The target is a GIY-YIG nuclease family protein from Actinomycetes.

Its sequence is: MRVKVLQEGPLFKFSDWPNDLVPDIAIGVYTVWHGDMLLYAGMSGRELRPEQLEIQPGQPRKPQGLWTRLRAHASGRRSGDQFNVYICDRLVIPTLTPEQQADLGRGHLSLDQLTRDYIRKHLGYRFLTCTSASKAREIESVVRAGGLRAGPPYLNPLRGPVLGLAVGLESDVVDVESPVMKPG

The starting binder is a nanobody: QVQLVESGGGLVQAGGSLRLSCAASGRTSRPLAMGWFRQAPGKEREFVAVVNLVLDTIDYAHSVKGRFTISRDNAKNTVYLQMNSLKPEDTAVYYCAVFTLEPGGRIYYYWGQGTQVTVSS

The predicted pose of the binder on its target:
Amino acid sequence: MRVKVLQEGPLFKFSDWPNDLVPDIAIGVYTVWHGDMLLYAGMSGRELRPEQLEIQPGQPRKPQGLWTRLRAHASGRRSGDQFNVYICDRLVIPTLTPEQQADLGRGHLSLDQLTRDYIRKHLGYRFLTCTSASKAREIESVVRAGGLRAGPPYLNPLRGPVLGLAVGLESDVVDVESPVMKPG
Amino acid sequence: QVQLVESGGGLVQAGGSLRLSCAASGRTSRPLAMGWFRQAPGKEREFVAVVNLVLDTIDYAHSVKGRFTISRDNAKNTVYLQMNSLKPEDTAVYYCAVFTLEPGGRIYYYWGQGTQVTVSS
Repeated sequence: MRVKVLQEGPLFKFSDWPNDLVPDIAIGVYTVWHGDMLLYAGMSGRELRPEQLEIQPGQPRKPQGLWTRLRAHASGRRSGDQFNVYICDRLVIPTLTPEQQADLGRGHLSLDQLTRDYIRKHLGYRFLTCTSASKAREIESVVRAGGLRAGPPYLNPLRGPVLGLAVGLESDVVDVESPVMKPG
Repeated sequence: QVQLVESGGGLVQAGGSLRLSCAASGRTSRPLAMGWFRQAPGKEREFVAVVNLVLDTIDYAHSVKGRFTISRDNAKNTVYLQMNSLKPEDTAVYYCAVFTLEPGGRIYYYWGQGTQVTVSS
């Protein structure tokens, strides 16, 4: 099954980017993993036409589709890259100590750099190519709905509120109606 | 749902040591960080120590640096706080906390019920 490649196929590390096995012009779907945890699924190449997928001998080609999308993710730059925004907002920022938060304000830490470091140290990806954008969208929709054994991706979509690093406050809201154990 | 159980608190003389343990059960999510907070009577809960699993760092509050050591046993899904050179101002209820990522990108904080540490002079 082609969709199973997105979970059981080769896992490539972002720390090894660039990756010559990713076609420089391609429509496709990819998954992003932290160990066995599926973090994100996406597609790229929506605007590619069939004639652009054909190799043109002797002509240089500017990368488009999967390649540029995965390069952007590997960079950790949040500007223009929703995946990097999610990684930063949901994984990096919630784990910062008060001292680290102050260091961001002083310019001693960079959120993009922290995001890049996390991605390159811990994350890998799998991908498949498609002959059309409509097929890629269909596959992406199946993965985002939980079609892989790993279940739905943790970061797609971000619809609910995210509880921050506010000490104690968010836990109290979640547990408000639970019976409180009464110490003897 | 994650349940956290602290142990190892008690009464100790100033200069003494205690080791706190926090065992997590019911793991259905990936932890982002595991750590310790404390709350003395009449004060707000304050950060003590954290193992940051996103940044792969260990960090401490300034007031405990050099005296306390946080560690983790992945096989037992347990985090520890070794507290040395204890002072009366370390007296507090100590809480274990785990920050997790859930499907849909939500972050939850799970807290233990706390264990009392009392340092007598």

The site spans the target's helical residues around L91 and Y118, a strand carrying M37, and a loop around Y154. Numbering is sequential along each chain, without antibody conventions. All structures and binding effects here are computed, and only experiments could confirm them. Each variant is compared with the parent, the best design so far.

Q: In the binder's CDR2, D56 forms a salt bridge with target K121 and a hydrogen bond with H122. In CDR3, F99 grazes target P94, and G104 hydrogen-bonds to target Y154, backbone to backbone. What does D56G/F99Y/G104K do?

A: It is predicted to bind far worse, with no reliable pose. Removing the acid and crowding a glycine position are both plausible causes.

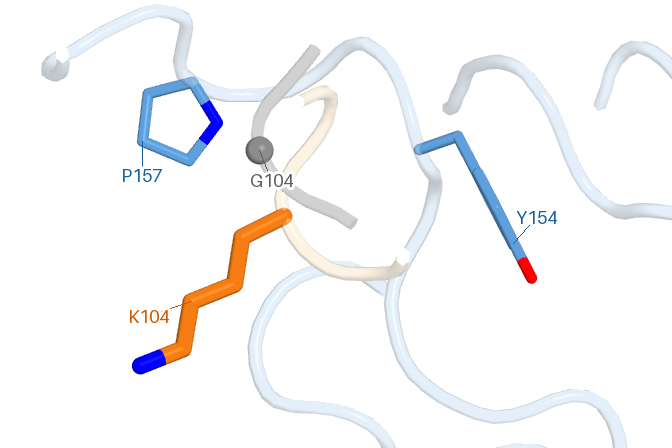
G104K near target Y154 and P157, laid onto the parent's pose, with old side chains gray, new ones orange and target residues blue. Only one of the repeated predictions is pictured each time, with dashes for its possible hydrogen bonds; the description keeps to bonds found in a majority of the models.

Q: Binder N52 in CDR2 hydrogen-bonds to target T95, including its backbone. T28 in CDR1 brushes target Y154, and Y109 in CDR3 brushes target P94. How does T28A/N52S/Y109T fare?

A: Predicted affinity falls. A28 still brushes Y154, but the pose shifts, T109 has no steady partner, and S52 loses the hydrogen bonds, perhaps because serine is too short.

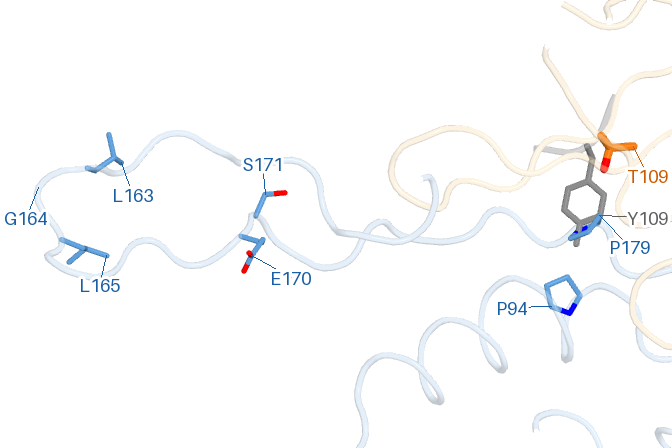
Y109T with target P94 and L163.

Q: Binder G104 and G105 both hydrogen-bond to the backbone of target Y154, and G105 also to target R90. What about G104T/G105R?

A: The modelled interaction gets weaker. In a shifted pose, T104 loses contact, while R105 bonds to the backbone of target P153 and N156 and lies against Y154 and L158. These gains apparently cannot replace the glycines' close backbone pairing.

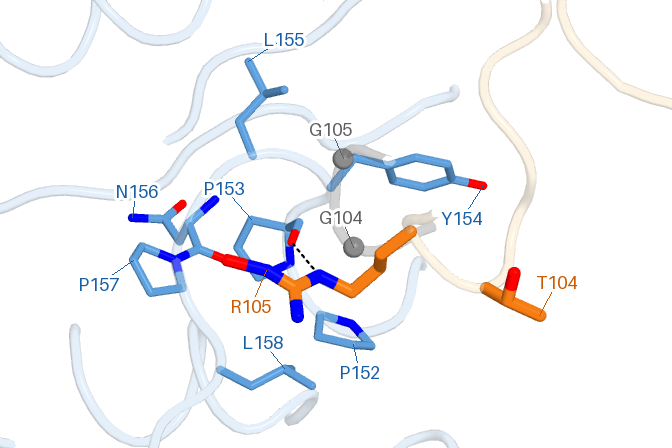
G104T/G105R near target P153, Y154 and N156, with the parent laid onto the new pose.

Q: Binder V50 in CDR2 skims target T97, while L101 in CDR3 nestles against target L91, Y154 and L155. Does V50N/L101I matter?

A: It is predicted to be harmless, with no clear gain. The pose shifts, N50 skims T95 and T97, and I101 keeps L91 and Y154 but loses L155. A similar hydrophobic side chain seems adequate here.

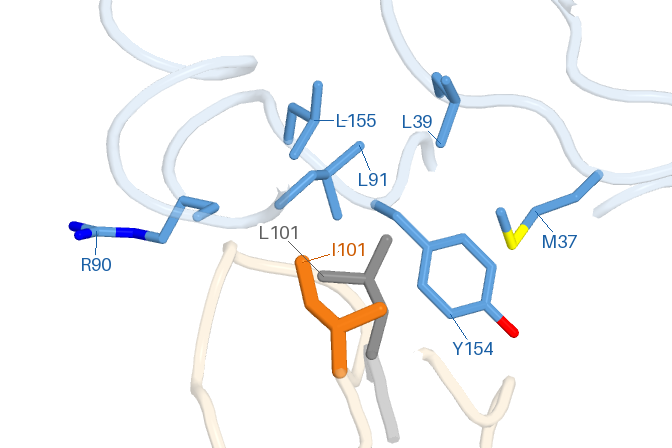
L101I with target L91, Y154 and L155.

Q: N52S/L101Y/R106Q changes the binder's link to target T95, the leucine against target L91, and a CDR3 arginine with no steady partner. What happens?

A: It is predicted to destabilize the complex greatly, and no pose is trustworthy. Tyrosine may be too bulky at 101, though the other replacements could share the blame.

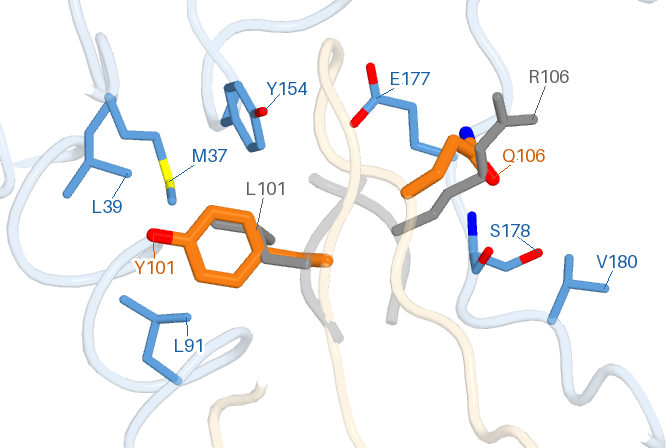
L101Y/R106Q with target M37, L91 and Y154.

Q: Beside binder N52, which bonds to target T95, L53 grazes target H122. I107 in CDR3 rests against target R90 and P94. What follows from N52L/L53N/I107N?

A: Predicted affinity falls sharply, without a dependable pose. Leucine's side chain cannot hydrogen-bond, and asparagine may suit the nonpolar proline poorly, but these effects cannot be separated.

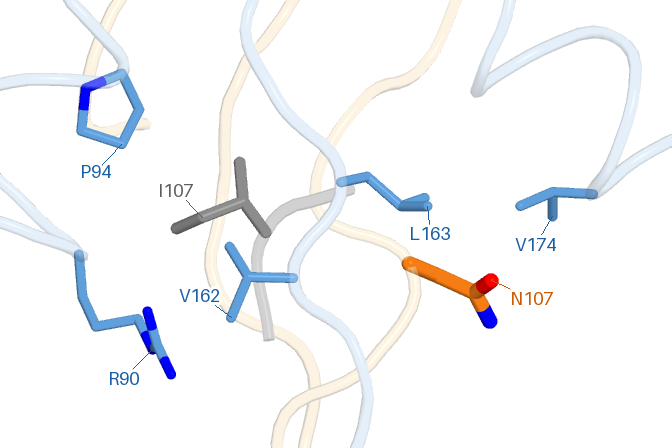
I107N near target R90 and P94, laid onto the parent's pose.

Q: N52D/L101R/Y109F alters the binder's contacts with target T95, the L91 patch and, marginally, P94. How does it compare?

A: It is predicted to bind much worse, with no credible pose. Aspartate lacks asparagine's hydrogen-bond donor, and arginine would bring charge into a hydrophobic patch. Either could be costly.

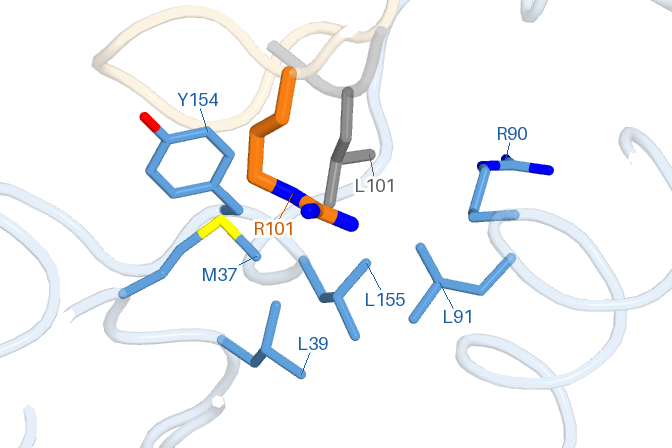
L101R near target L91, Y154 and L155, laid onto the parent's pose.

Q: Binder D59 in CDR2 lies against target T97, and G104 pairs with target Y154. What of D59S/G104R?

A: The pair is predicted to be harmful, and its pose is uncertain. Every variant replacing G104 loses ground, suggesting that the loop needs glycine's flexibility, although none changes it alone.

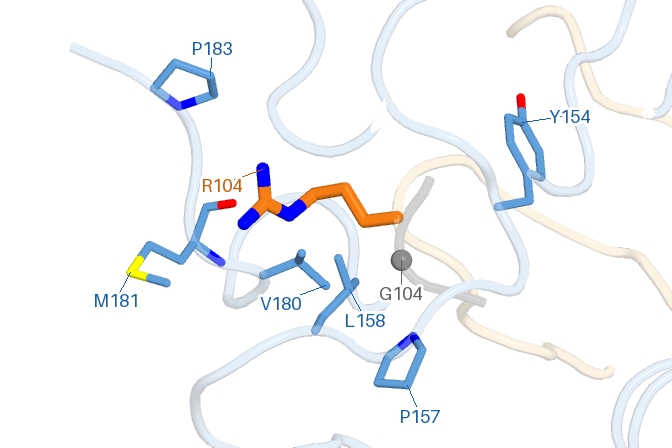
G104R with target Y154 and P157.

Q: Binder S29 in CDR1 has no steady partner, and Y109 only brushes target P94. What does S29F/Y109S do?

A: The modelled interaction weakens. The pose shifts, and neither new residue holds the target. Contacts explain little here, though the tyrosine may support CDR3's shape.

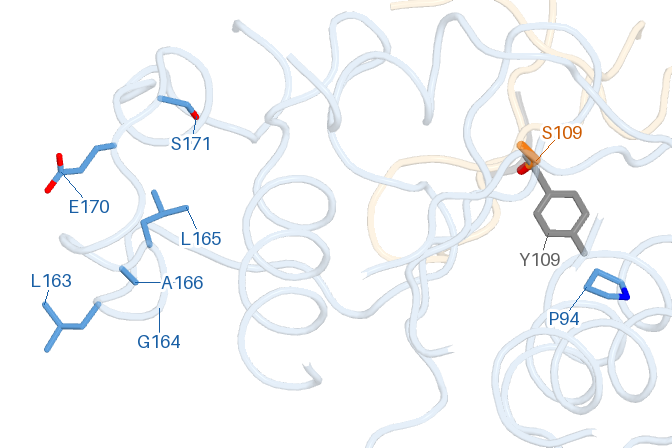
Y109S with target P94 and L163.

Q: Binder R106 makes no lasting target contact. What happens when R106E reverses its charge?

A: Predicted affinity drops steeply, and no reliable pose emerges. This replacement alone is responsible, yet direct contacts cannot say why. Loop shape or longer-range electrostatics may be involved.

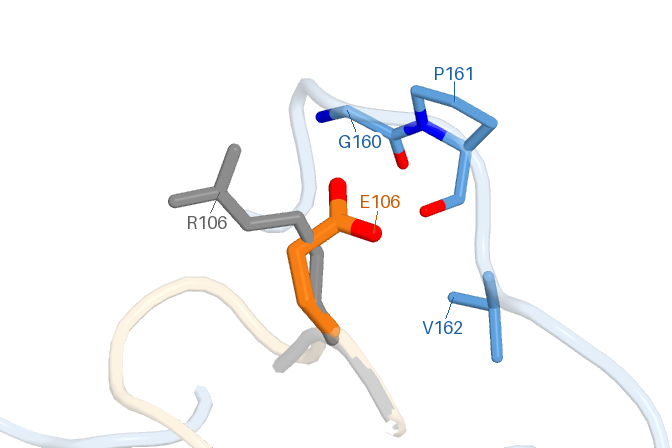
R106E near target G160, P161 and V162, laid onto the parent's pose.

Q: Binder I107 rests against target R90 and P94. What comes of I107V, which removes one carbon?

A: It is predicted to bind better and becomes the parent. The pose shifts, and V107 keeps R90 while easing off P94. The smaller hydrophobic side chain may let the loop settle more comfortably.

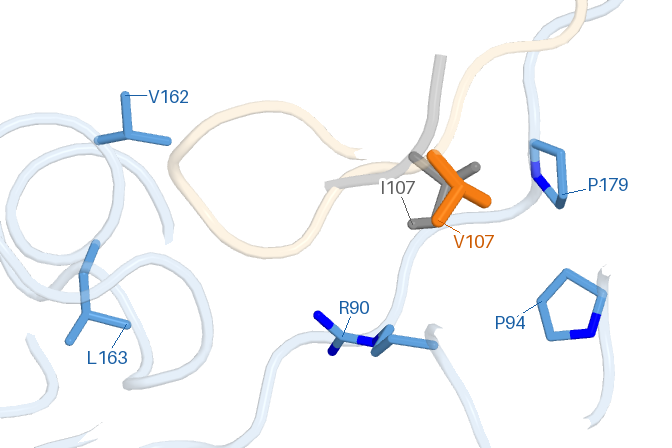
I107V with target R90 and P94.

Q: In this parent, S29 grazes target Y154, R30 leans on target H34 and M37, and F99 skims target P94 and T95. How does S29F/R30L/F99L fare?

A: The trio is predicted to stabilize the complex and is carried forward. In a shifted pose, F29 brushes M37 and Y154, L30 retains H34 and M37, and L99 sits firmly against P94, though binder F47 leaves target T97. Leucine may fit these surfaces better, but no single replacement can claim the gain.

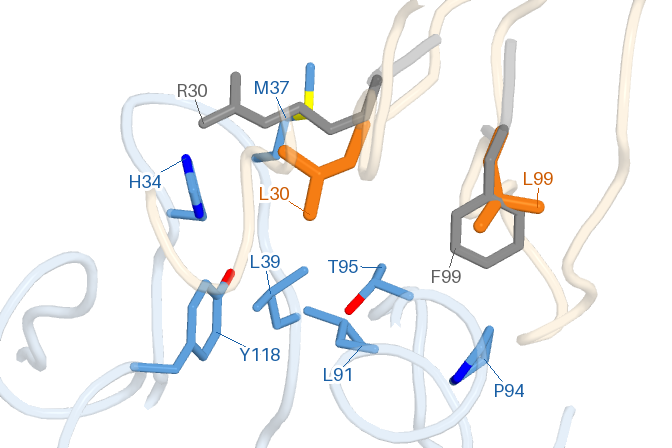
R30L/F99L with target H34, M37, P94 and T95.

Q: Binder D59 now only grazes target T97, while P103 in CDR3 lies against target Y154. What about D59L/P103E?

A: Predicted affinity rises, making this the parent. L59 still grazes T97, and E103 lightly meets target P152, Y154 and R159. As the pose shifts, binder T28's backbone bonds to Y154, L99 settles against T95, and V107 regains P94. The benefit may come from this reseating, perhaps helped by glutamate's attraction to R159.

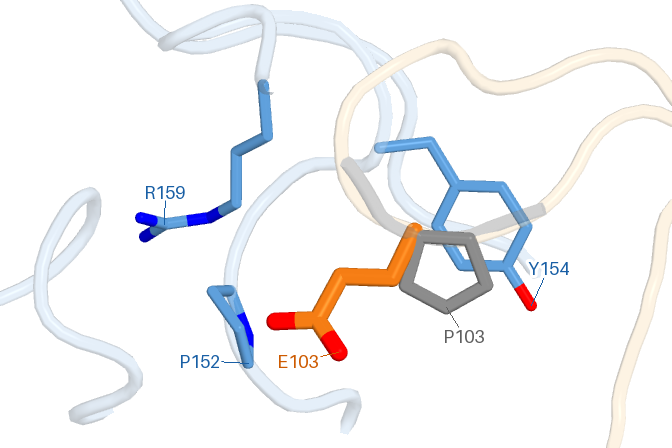
P103E near target P152, Y154 and R159, with the preceding parent laid onto the new pose.

Q: Binder V107 touches target R90 and P94. What does V107D do beside that arginine?

A: The modelled interaction gets far weaker. D107 keeps P94 but forms no salt bridge with R90. The pose shifts, loosening binder T28, D56 and L99 from target Y154, H122 and T95, respectively. The position apparently needs nonpolar packing despite the nearby charge.

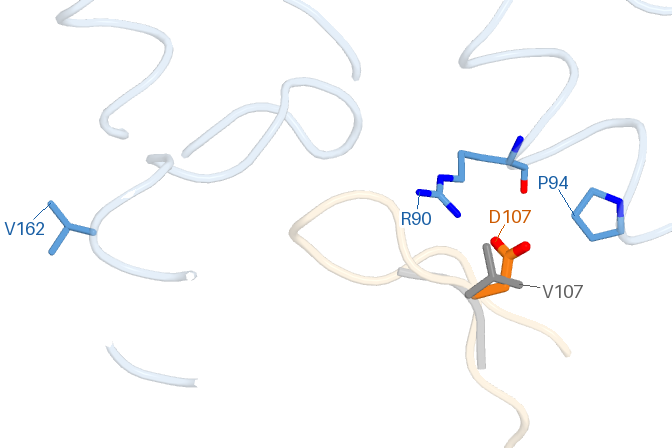
V107D with target R90 and P94.

Q: Binder F29 brushes target M37 and Y154, and L99 covers target P94 and T95. How does F29L/L99S compare?

A: It is predicted to be very harmful. L29 brushes only M37, S99 loses contact, and the shifted pose gives up contacts at binder T28, D56 and V107. Serine probably leaves a gap, though F29L may contribute.

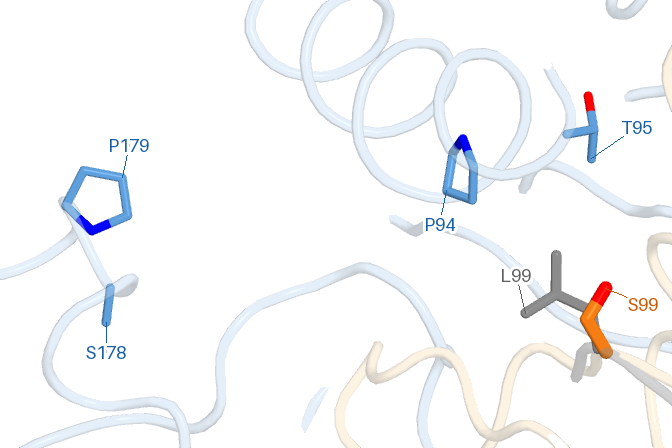
L99S with target P94 and T95.

Q: Binder N52 bonds to and rests against target T95. In CDR3, V98 has no steady partner and E102 skims target Y154. What follows from N52K/V98M/E102M?

A: The variant is predicted to bind far worse. It adopts a different pose, with K52 bonding to the backbone of target P153, Y154 and N156, M102 grazing T95, and M98 still unengaged. Losing the T95 anchor may explain the rearrangement.

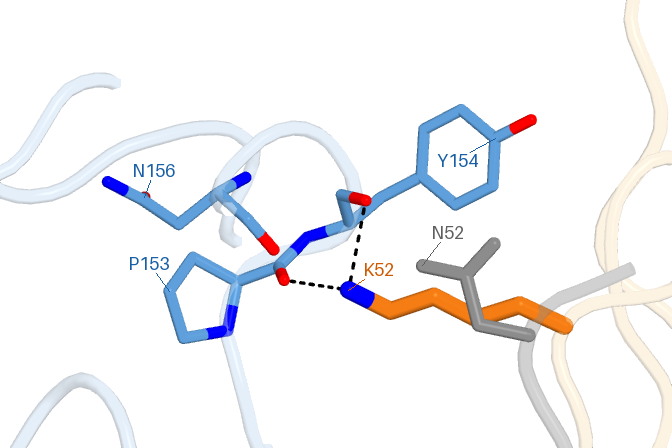
N52K near target P153, Y154 and N156, with the parent laid onto the new pose.

The best design carries S29F/R30L/D59L/F99L/P103E/I107V. It is predicted to bind far better than the start, with a confidently modelled interface.

Its sequence is: QVQLVESGGGLVQAGGSLRLSCAASGRTFLPLAMGWFRQAPGKEREFVAVVNLVLDTILYAHSVKGRFTISRDNAKNTVYLQMNSLKPEDTAVYYCAVLTLEEGGRVYYYWGQGTQVTVSS

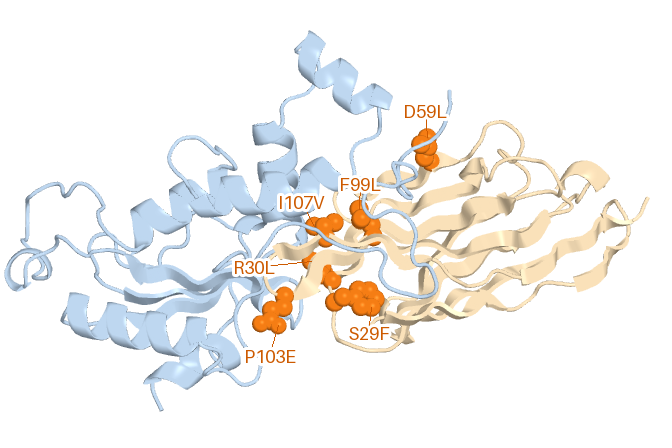
The final complex, with the target pale blue, the binder pale orange and side chains differing from the start as orange spheres.

For this target, the predictions favor modest hydrophobic side chains on the binder: valine at 107 against target R90 and P94, leucine at 99 against P94 and T95, leucine or isoleucine at 101 against L91 and Y154, and leucine at 30 against H34 and M37. Binder L32, V54 and L55 also cover the target's helices, but are never varied.

The modelled polar anchors are binder N52 at target T95, D56 at K121 and H122, and glycines 104 and 105 along the backbone of Y154. The predictions argue against an acid at 106 or 107, each tested alone. Less certainly, since these come in combinations, they disfavor replacing the anchors, shrinking Y109, putting serine at 99, or adding bulk or charge at 101.